# Fitting an antibody to a helix-turn-helix protein

A surface that mixes acidic, basic and hydrophobic side chains poses a difficult chemical problem: a binder must cover the nonpolar patches while compensating each charged group that it strips of water. The target here, a DNA-binding helix-turn-helix protein from Bacillota, presented such a surface to an antibody Fv. All structures and binding outcomes below were computed, not measured.

Target sequence: MYFYQRIRDLREDNDLSQQKVADYPEVTRQQYQLYECGKREMPMHLFIKLADFYKVSLDYLAGRRLHRKDSHS

Starting design: VH: QVQLQESGPGLVKPSETLSVTCTVSGGSGGIGYQYWGWIRQPPGKGLEWIGSIYGGESTNYNPSLKSRVTISVDTSKNQFSLKLSSVTAADTAVYYCARIAVLIVQDSPGGISLYLKHWGQGTLVTVSS VL: DIQMTQSPSTLSASVGDSVTITCRASQSISSYLAWYQQKPGKAPKLLIYKASNLRSGVPSRFSGSGSGTEFTLTISSLQPDDFATYYCQQVLSYPWTFGQGTKLEIK

A model of the two together, with the target as the first chain:
């Protein structure tokens, strides 16, 4: 599942603990871990909150489309 | 984390094709939907961006090298590769592979940014007859 | 292409000094600039992204500032471990380009 990988990559690349990310949608770190590793299916409202937290599109977070080229323009 | 290891030929003859492979380990799984890059550094000189690939198919090449460069991904081996054709002594360099990270800046709305956070150790390729 | 020019090319300083390295872009890059540290025989290490954001684990004596065309990297209270070559890089547009580097030599 590409979106579990992308969610973990975003957290690790930004040097965030699972606890720090879990605080934003107000879930426990243990609940967050289950969502991140795919053992518990993530509800849509939580997925939206994560997209808001990382300031990325839902399509990017879900791994559905290739974004623009490797530049910021 | 992610660990990157370059492997290359060490020595390449002029006019031939230089090929370097980067093996990816320790990450969150497959490499197909991540940003991968190549950078080179001639001995004792500065850094030069070669190009990148996203999603295994979307490439951006430095225009100074574009006609000679191919970057590709092999998801079955967790590898991505650089090929540089028609090499000369000017292509002698340490070749680095990198994973390009999406880094978030808190006060920038919609502001994902791409940076070379994870680098391999580099491999020297010498072009000599 | 956006040219990146660093100054000085070589900088000598003593432990405890504060040093400043300047990076100039040939056109505005907003704040899309990174700084790297490279020690001999090693890959570059990302220090600062988006001009002023310190990567986690980088000592707070490193700081970056600037926007537009002028950027600085400042290292306060220089330590022996800071002996290295420093590169700036613009990440606004392809091709990504680096400054030519600044070699920091500790006396």

Residues are numbered sequentially along each chain, not by an antibody convention. Initially, the third heavy-chain binding loop, CDR-H3, lay against target Leu10, Asp13, Asn14 and Tyr54, while CDR-H1 met target Gln5, Arg6 and Asp9. Each change was made to the best design so far, called the working design.

## Design 1: heavy-chain Gly30Ser / light-chain Val91Thr

Gly30Ser/Val91Thr was likely a wash for predicted binding. Heavy-chain Ser30 rested against target Gln5 instead of making glycine's backbone hydrogen bond, and light-chain Thr91 lost valine's contacts with target His72. A new salt bridge between heavy-chain Arg99 and target Asp9 may have compensated. Neither change was kept.

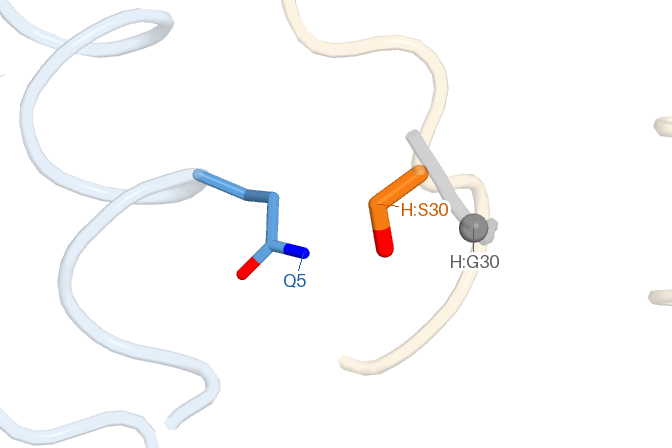
Heavy-chain Gly30Ser beside target Gln5, with the old residue gray, the new one orange and the target blue. Each close-up shows one of several predicted models, with close polar atoms joined by dashes; some don't hold up in repeat predictions, and the text doesn't count them.

## Design 2: heavy-chain Gly29Thr/Gly30Ser/Ile112Leu

With Gly29Thr/Gly30Ser/Ile112Leu in place, the binder was predicted to match the working design. Heavy-chain Thr29 leaned on target Gln5, but neighboring Ser30 again lacked the backbone hydrogen bond. Heavy-chain Leu112 retained isoleucine's contact with target Val56 and also reached Tyr60 and Leu66. The extra packing brought no net gain, and the changes were dropped.

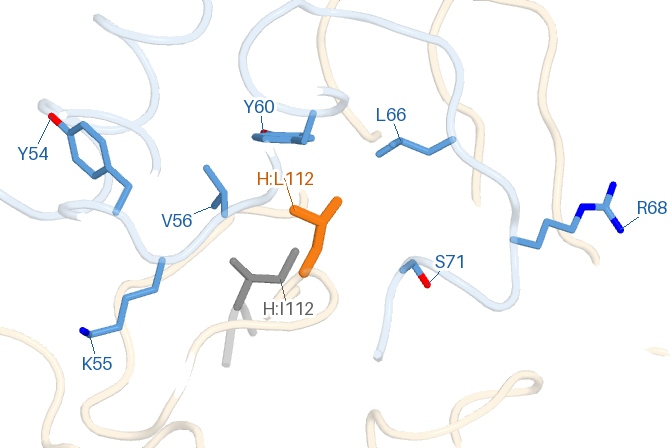
Heavy-chain Ile112Leu among target residues including Val56, Tyr60 and Leu66.

## Design 3: heavy-chain Asn60Asp

Applied to the working design, Asn60Asp favored predicted binding. This CDR-H2 asparagine had only grazed target Lys69. In a shifted pose, aspartate formed salt bridges with target Arg65 and Arg68, and heavy-chain Tyr35 engaged target Arg65 and Leu66. The two side chains are similar in size, so the gain probably came from placing negative charge beside a basic loop, despite lost contacts at target Asp13 and Asp15. The change was carried forward.

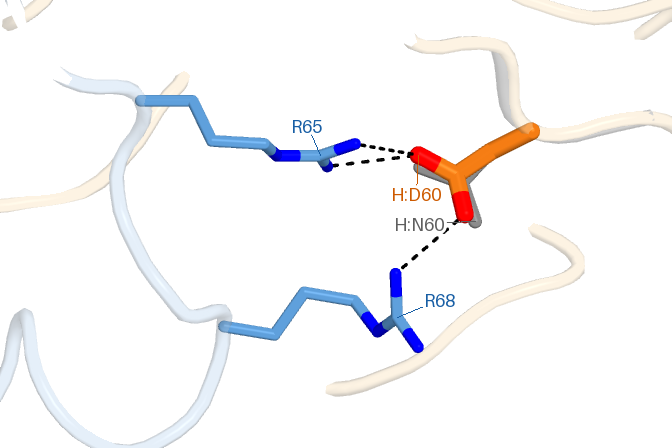
Heavy-chain Asn60Asp with target Arg65 and Arg68, the old binder superimposed on the new pose.

## Design 4: heavy-chain Leu114Tyr

Leu114Tyr left the antibody a weaker predicted binder. The CDR-H3 leucine had nestled against target Leu66, whereas tyrosine found no lasting partner. The pose shifted, separating heavy-chain Tyr35 and Asp60 from target Arg65. The larger ring apparently fitted poorly in these surroundings, and leucine stayed.

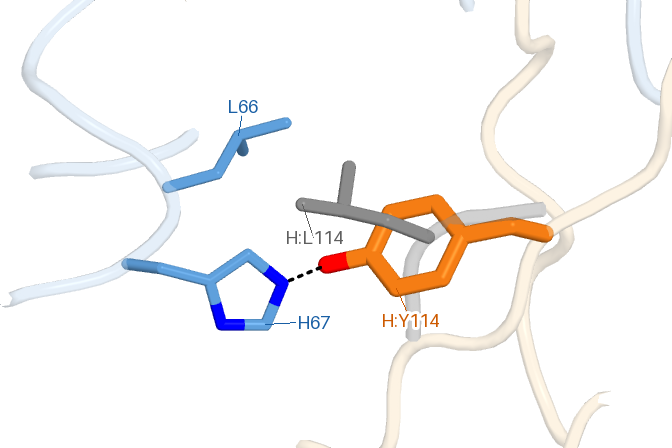
Heavy-chain Leu114Tyr near target Leu66 and His67.

## Design 5: heavy-chain Gln106Arg/Ile112Pro

The computed effect of Gln106Arg/Ile112Pro on binding was favorable. Heavy-chain Arg106 preserved glutamine's backbone hydrogen bond to target Lys55, lay against target Tyr24 and Phe53, and hydrogen-bonded to the latter's backbone. Heavy-chain Pro112 kept target Val56 as a partner but traded Leu66 and Ser71 for Lys55. Arginine suits aromatic surfaces and proline can stiffen a loop, so either could have helped. Both were kept.

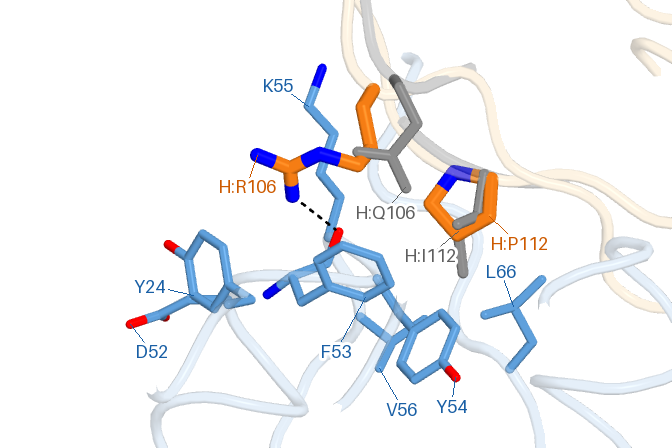
Heavy-chain Gln106Arg/Ile112Pro with target residues including Tyr24, Phe53, Lys55 and Val56.

## Design 6: heavy-chain Leu114Tyr / light-chain Leu92Lys

For Leu114Tyr/Leu92Lys, the prediction was unfavorable for binding. Heavy-chain Tyr114 met target Tyr60 and His72 instead of Leu66, and light-chain Lys92, like the leucine before it, only brushed the target. Heavy-chain Glu57 gained a salt bridge to target Arg65, but heavy-chain Tyr35 and Tyr54 lost contacts along that loop, which may explain the decline. Both changes were discarded.

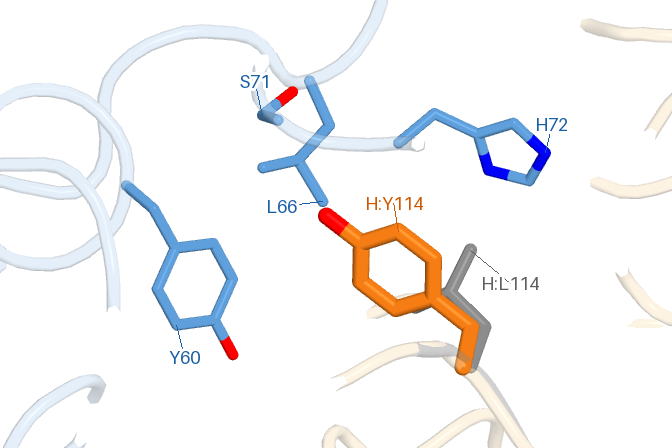
Heavy-chain Leu114Tyr among target Tyr60, Leu66, Ser71 and His72.

## Design 7: heavy-chain Gln34Tyr / light-chain Leu92Asn

Gln34Tyr/Leu92Asn was predicted to be a setback. Heavy-chain Tyr34 hydrogen-bonded to target Asp9, as glutamine had, and light-chain Asn92 remained peripheral. However, the pose moved, breaking hydrogen bonds from heavy-chain Gly30 to target Gln5 and from heavy-chain Tyr35 to target Leu66. New contacts elsewhere seemingly failed to compensate, and the working design stood.

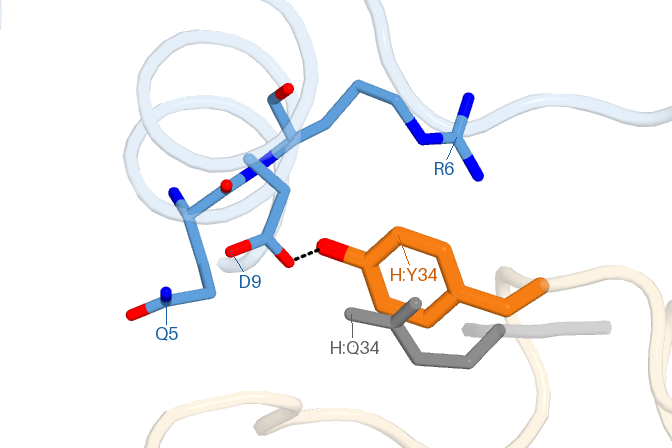
Heavy-chain Gln34Tyr beside target Gln5, Arg6 and Asp9.

## Design 8: heavy-chain Arg106Glu/Gly111Ser

With Arg106Glu/Gly111Ser in place, the binder was expected to underperform the working design. Heavy-chain Glu106 formed a salt bridge with target Lys20 but gave up arginine's contacts with target Tyr24, Phe53 and Lys55. Heavy-chain position 111 had little contact before or after, so losing arginine was the likelier cause, although it was not tested alone. Neither change survived.

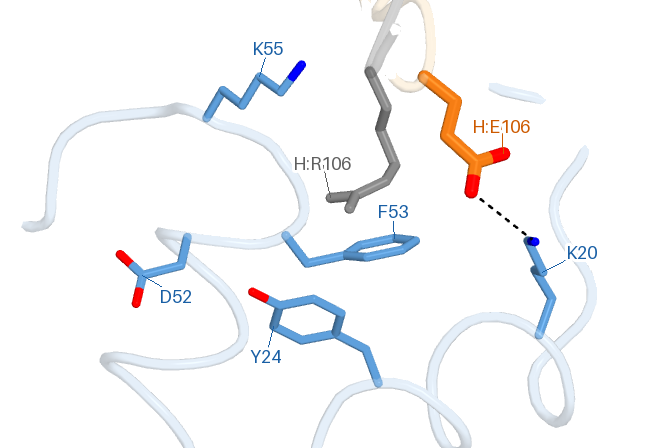
Heavy-chain Arg106Glu with target Lys20, Tyr24, Asp52, Phe53 and Lys55.

## Design 9: heavy-chain Ile104Pro/Gly110Arg / light-chain Arg55Ile

Applied to the working design, Ile104Pro/Gly110Arg/Arg55Ile strongly disfavored modelled binding. Heavy-chain Pro104 still touched target Asn14 and Tyr54, but the backbone hydrogen bonds from heavy-chain positions 102 and 104 to target Asn14 vanished. Proline lacks an amide hydrogen and restricts the backbone, making it a plausible culprit. Neither heavy-chain Arg110 nor light-chain Ile55 engaged the target consistently. The set was rejected.

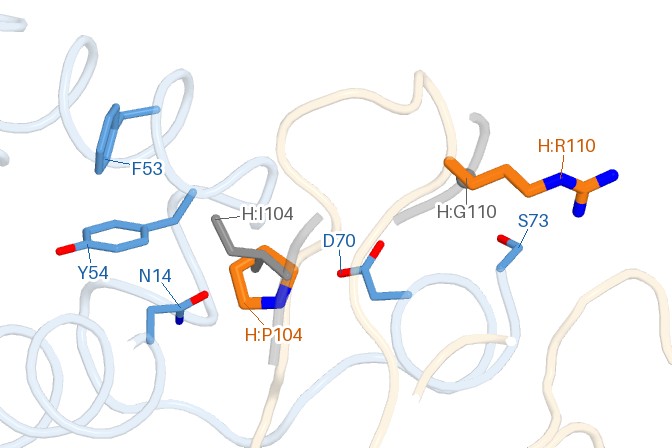
Heavy-chain Ile104Pro/Gly110Arg with target residues including Asn14, Tyr54 and Asp70.

## Design 10: light-chain Arg55Ile

Arg55Ile left the antibody an about equally good predicted binder. The CDR-L2 arginine had no stable target partner, and isoleucine merely skimmed target Asp15. The change was not kept, but its neutrality implicated the heavy-chain changes in the preceding loss.

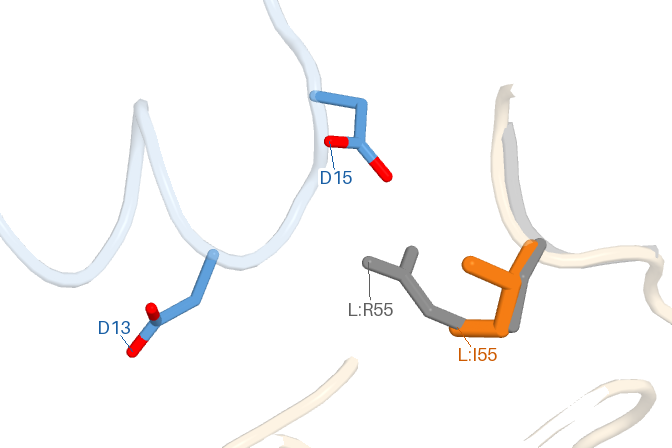
Light-chain Arg55Ile near target Asp13 and Asp15.

## Design 11: heavy-chain Gln34Asp/Tyr35Asp/Leu114Tyr

The predicted effect of Gln34Asp/Tyr35Asp/Leu114Tyr on binding was favorable. Heavy-chain Asp35 exchanged tyrosine's contacts with target Arg65 and Leu66 for a salt bridge to target Arg6, which lost its hydrogen bond to heavy-chain Tyr54. Heavy-chain Tyr114 sat against target Leu66, as leucine had, and added a hydrogen bond to its backbone. Removing one ring may therefore have made room for another that had previously fitted poorly.

Heavy-chain Asp34 hydrogen-bonded to target Gln5 instead of Asp9 but remained near the latter's like charge, so its own value was uncertain. All three changes were carried forward.

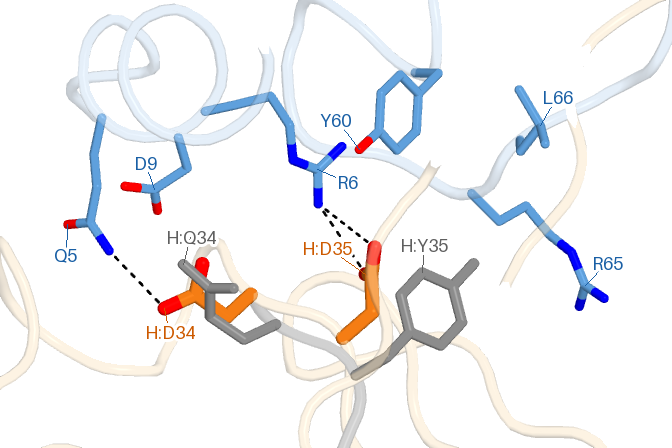
Heavy-chain Gln34Asp/Tyr35Asp with target residues including Gln5, Arg6, Asp9 and Leu66.

## Design 12: heavy-chain Asp35Tyr

For the reversion Asp35Tyr, the prediction was strongly unfavorable for binding. Tyrosine lost the salt bridge to target Arg6 without recovering its earlier contacts. As the pose shifted, heavy-chain Asp60, Ser113 and Tyr114 lost polar bonds to the target's basic loop. Heavy-chain Asp35 thus appeared important in this background, and it stayed.

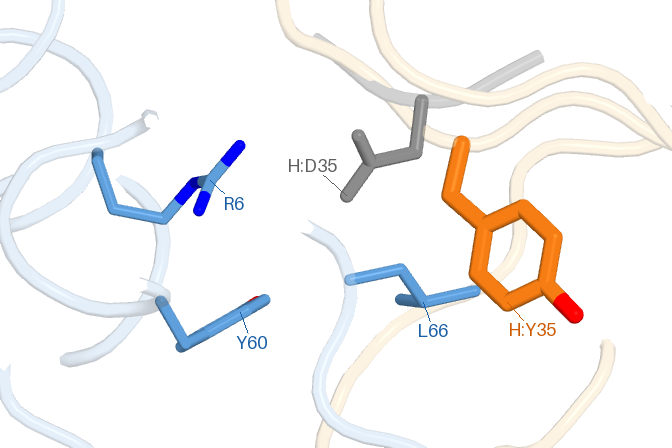
Heavy-chain Asp35Tyr near target Arg6, Tyr60 and Leu66.

## Design 13: heavy-chain Asp60Gln/Arg99Leu

Asp60Gln/Arg99Leu was predicted to be a major setback. The changes removed the charges that had paired with target Arg65 and Asp13, respectively. The complex could not be modelled reliably, so new contacts were unknown, and neither change could be blamed alone. Both were rejected.

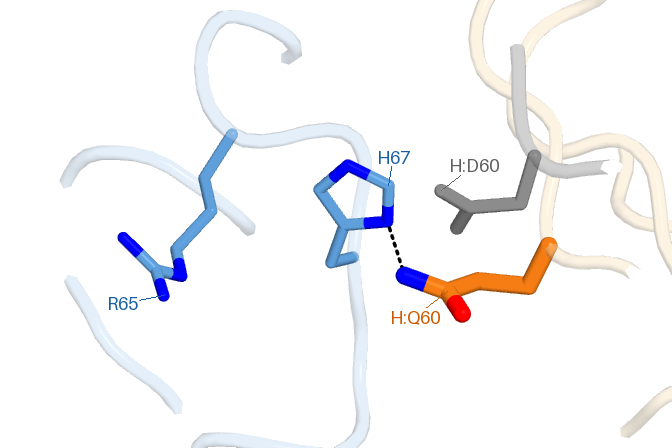
Heavy-chain Asp60Gln with target Arg65 and His67.

## Design 14: heavy-chain Ala101Pro

With Ala101Pro in place, the binder was expected to fall far short of the working design. Proline touched target Asp13 as alanine had, so that contact did not explain the loss. The antibody adopted a different pose, perhaps because proline distorted CDR-H3. Alanine was retained.

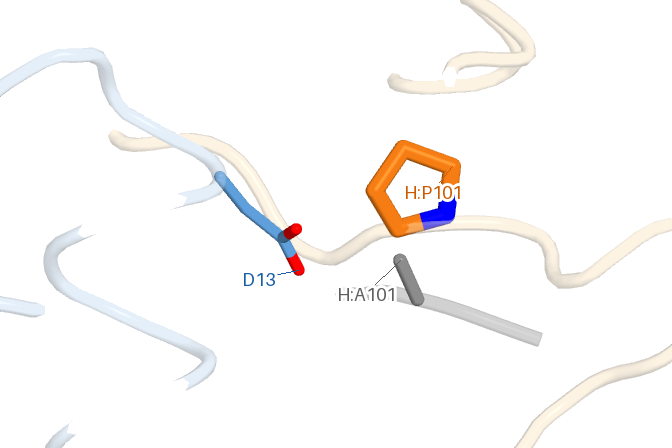
Heavy-chain Ala101Pro beside target Asp13.

## Design 15: heavy-chain Arg99Tyr

Applied to the working design, Arg99Tyr strongly disfavored computed binding. Tyrosine lay against target Asp13 and hydrogen-bonded to it, but this neutral contact apparently could not replace arginine's salt bridge. Hydrogen bonds to target Phe53, Leu66 and Arg68 also disappeared elsewhere. Arginine stayed.

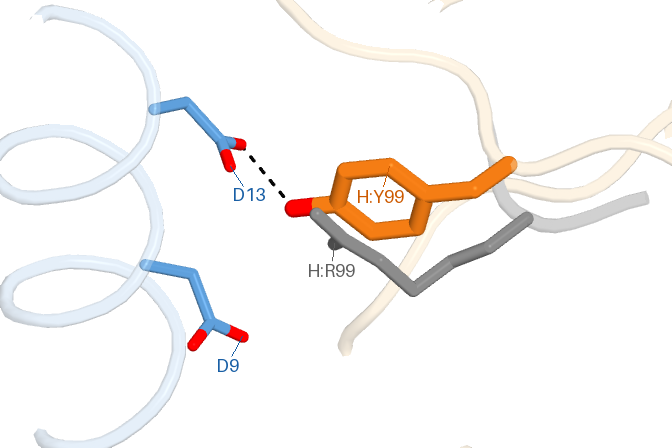
Heavy-chain Arg99Tyr near target Asp9 and Asp13.

## The combined changes: heavy-chain Gln34Asp/Tyr35Asp/Asn60Asp/Gln106Arg/Ile112Pro/Leu114Tyr

Design 11 was the best overall. It had a confidently modelled interface and was predicted to bind far better than the starting design.

Final design: VH: QVQLQESGPGLVKPSETLSVTCTVSGGSGGIGYDDWGWIRQPPGKGLEWIGSIYGGESTDYNPSLKSRVTISVDTSKNQFSLKLSSVTAADTAVYYCARIAVLIVRDSPGGPSYYLKHWGQGTLVTVSS VL: DIQMTQSPSTLSASVGDSVTITCRASQSISSYLAWYQQKPGKAPKLLIYKASNLRSGVPSRFSGSGSGTEFTLTISSLQPDDFATYYCQQVLSYPWTFGQGTKLEIK

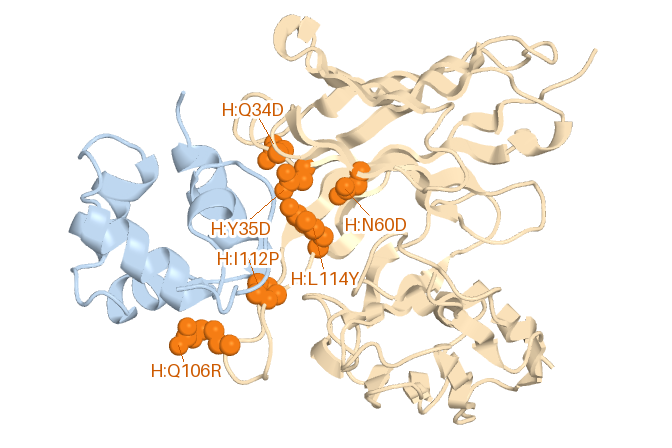
The final complex, with the target pale blue, the binder pale orange and side chains that differ from the start as orange spheres.

## What this target wants from a binder

The predictions favored complementary charges on the heavy chain: aspartate at 35 for target Arg6, aspartate at 60 for target Arg65, and arginine at 99 for target Asp13. In CDR-H3, they favored keeping the nonpolar Val102 and Ile104, with their backbones bonded to target Asn14, and pairing heavy-chain Pro112 with an Arg106 that lay against target Phe53. Tyrosine at heavy-chain 114 suited target Leu66 only alongside the CDR-H1 aspartates; otherwise, designs with leucine fared better.

The predictions argued against neutralizing those charge pairs and against proline at heavy-chain 101. Less certainly, because other changes accompanied them, they also disfavored heavy-chain proline at 104, glutamate at 106 and tyrosine at 34.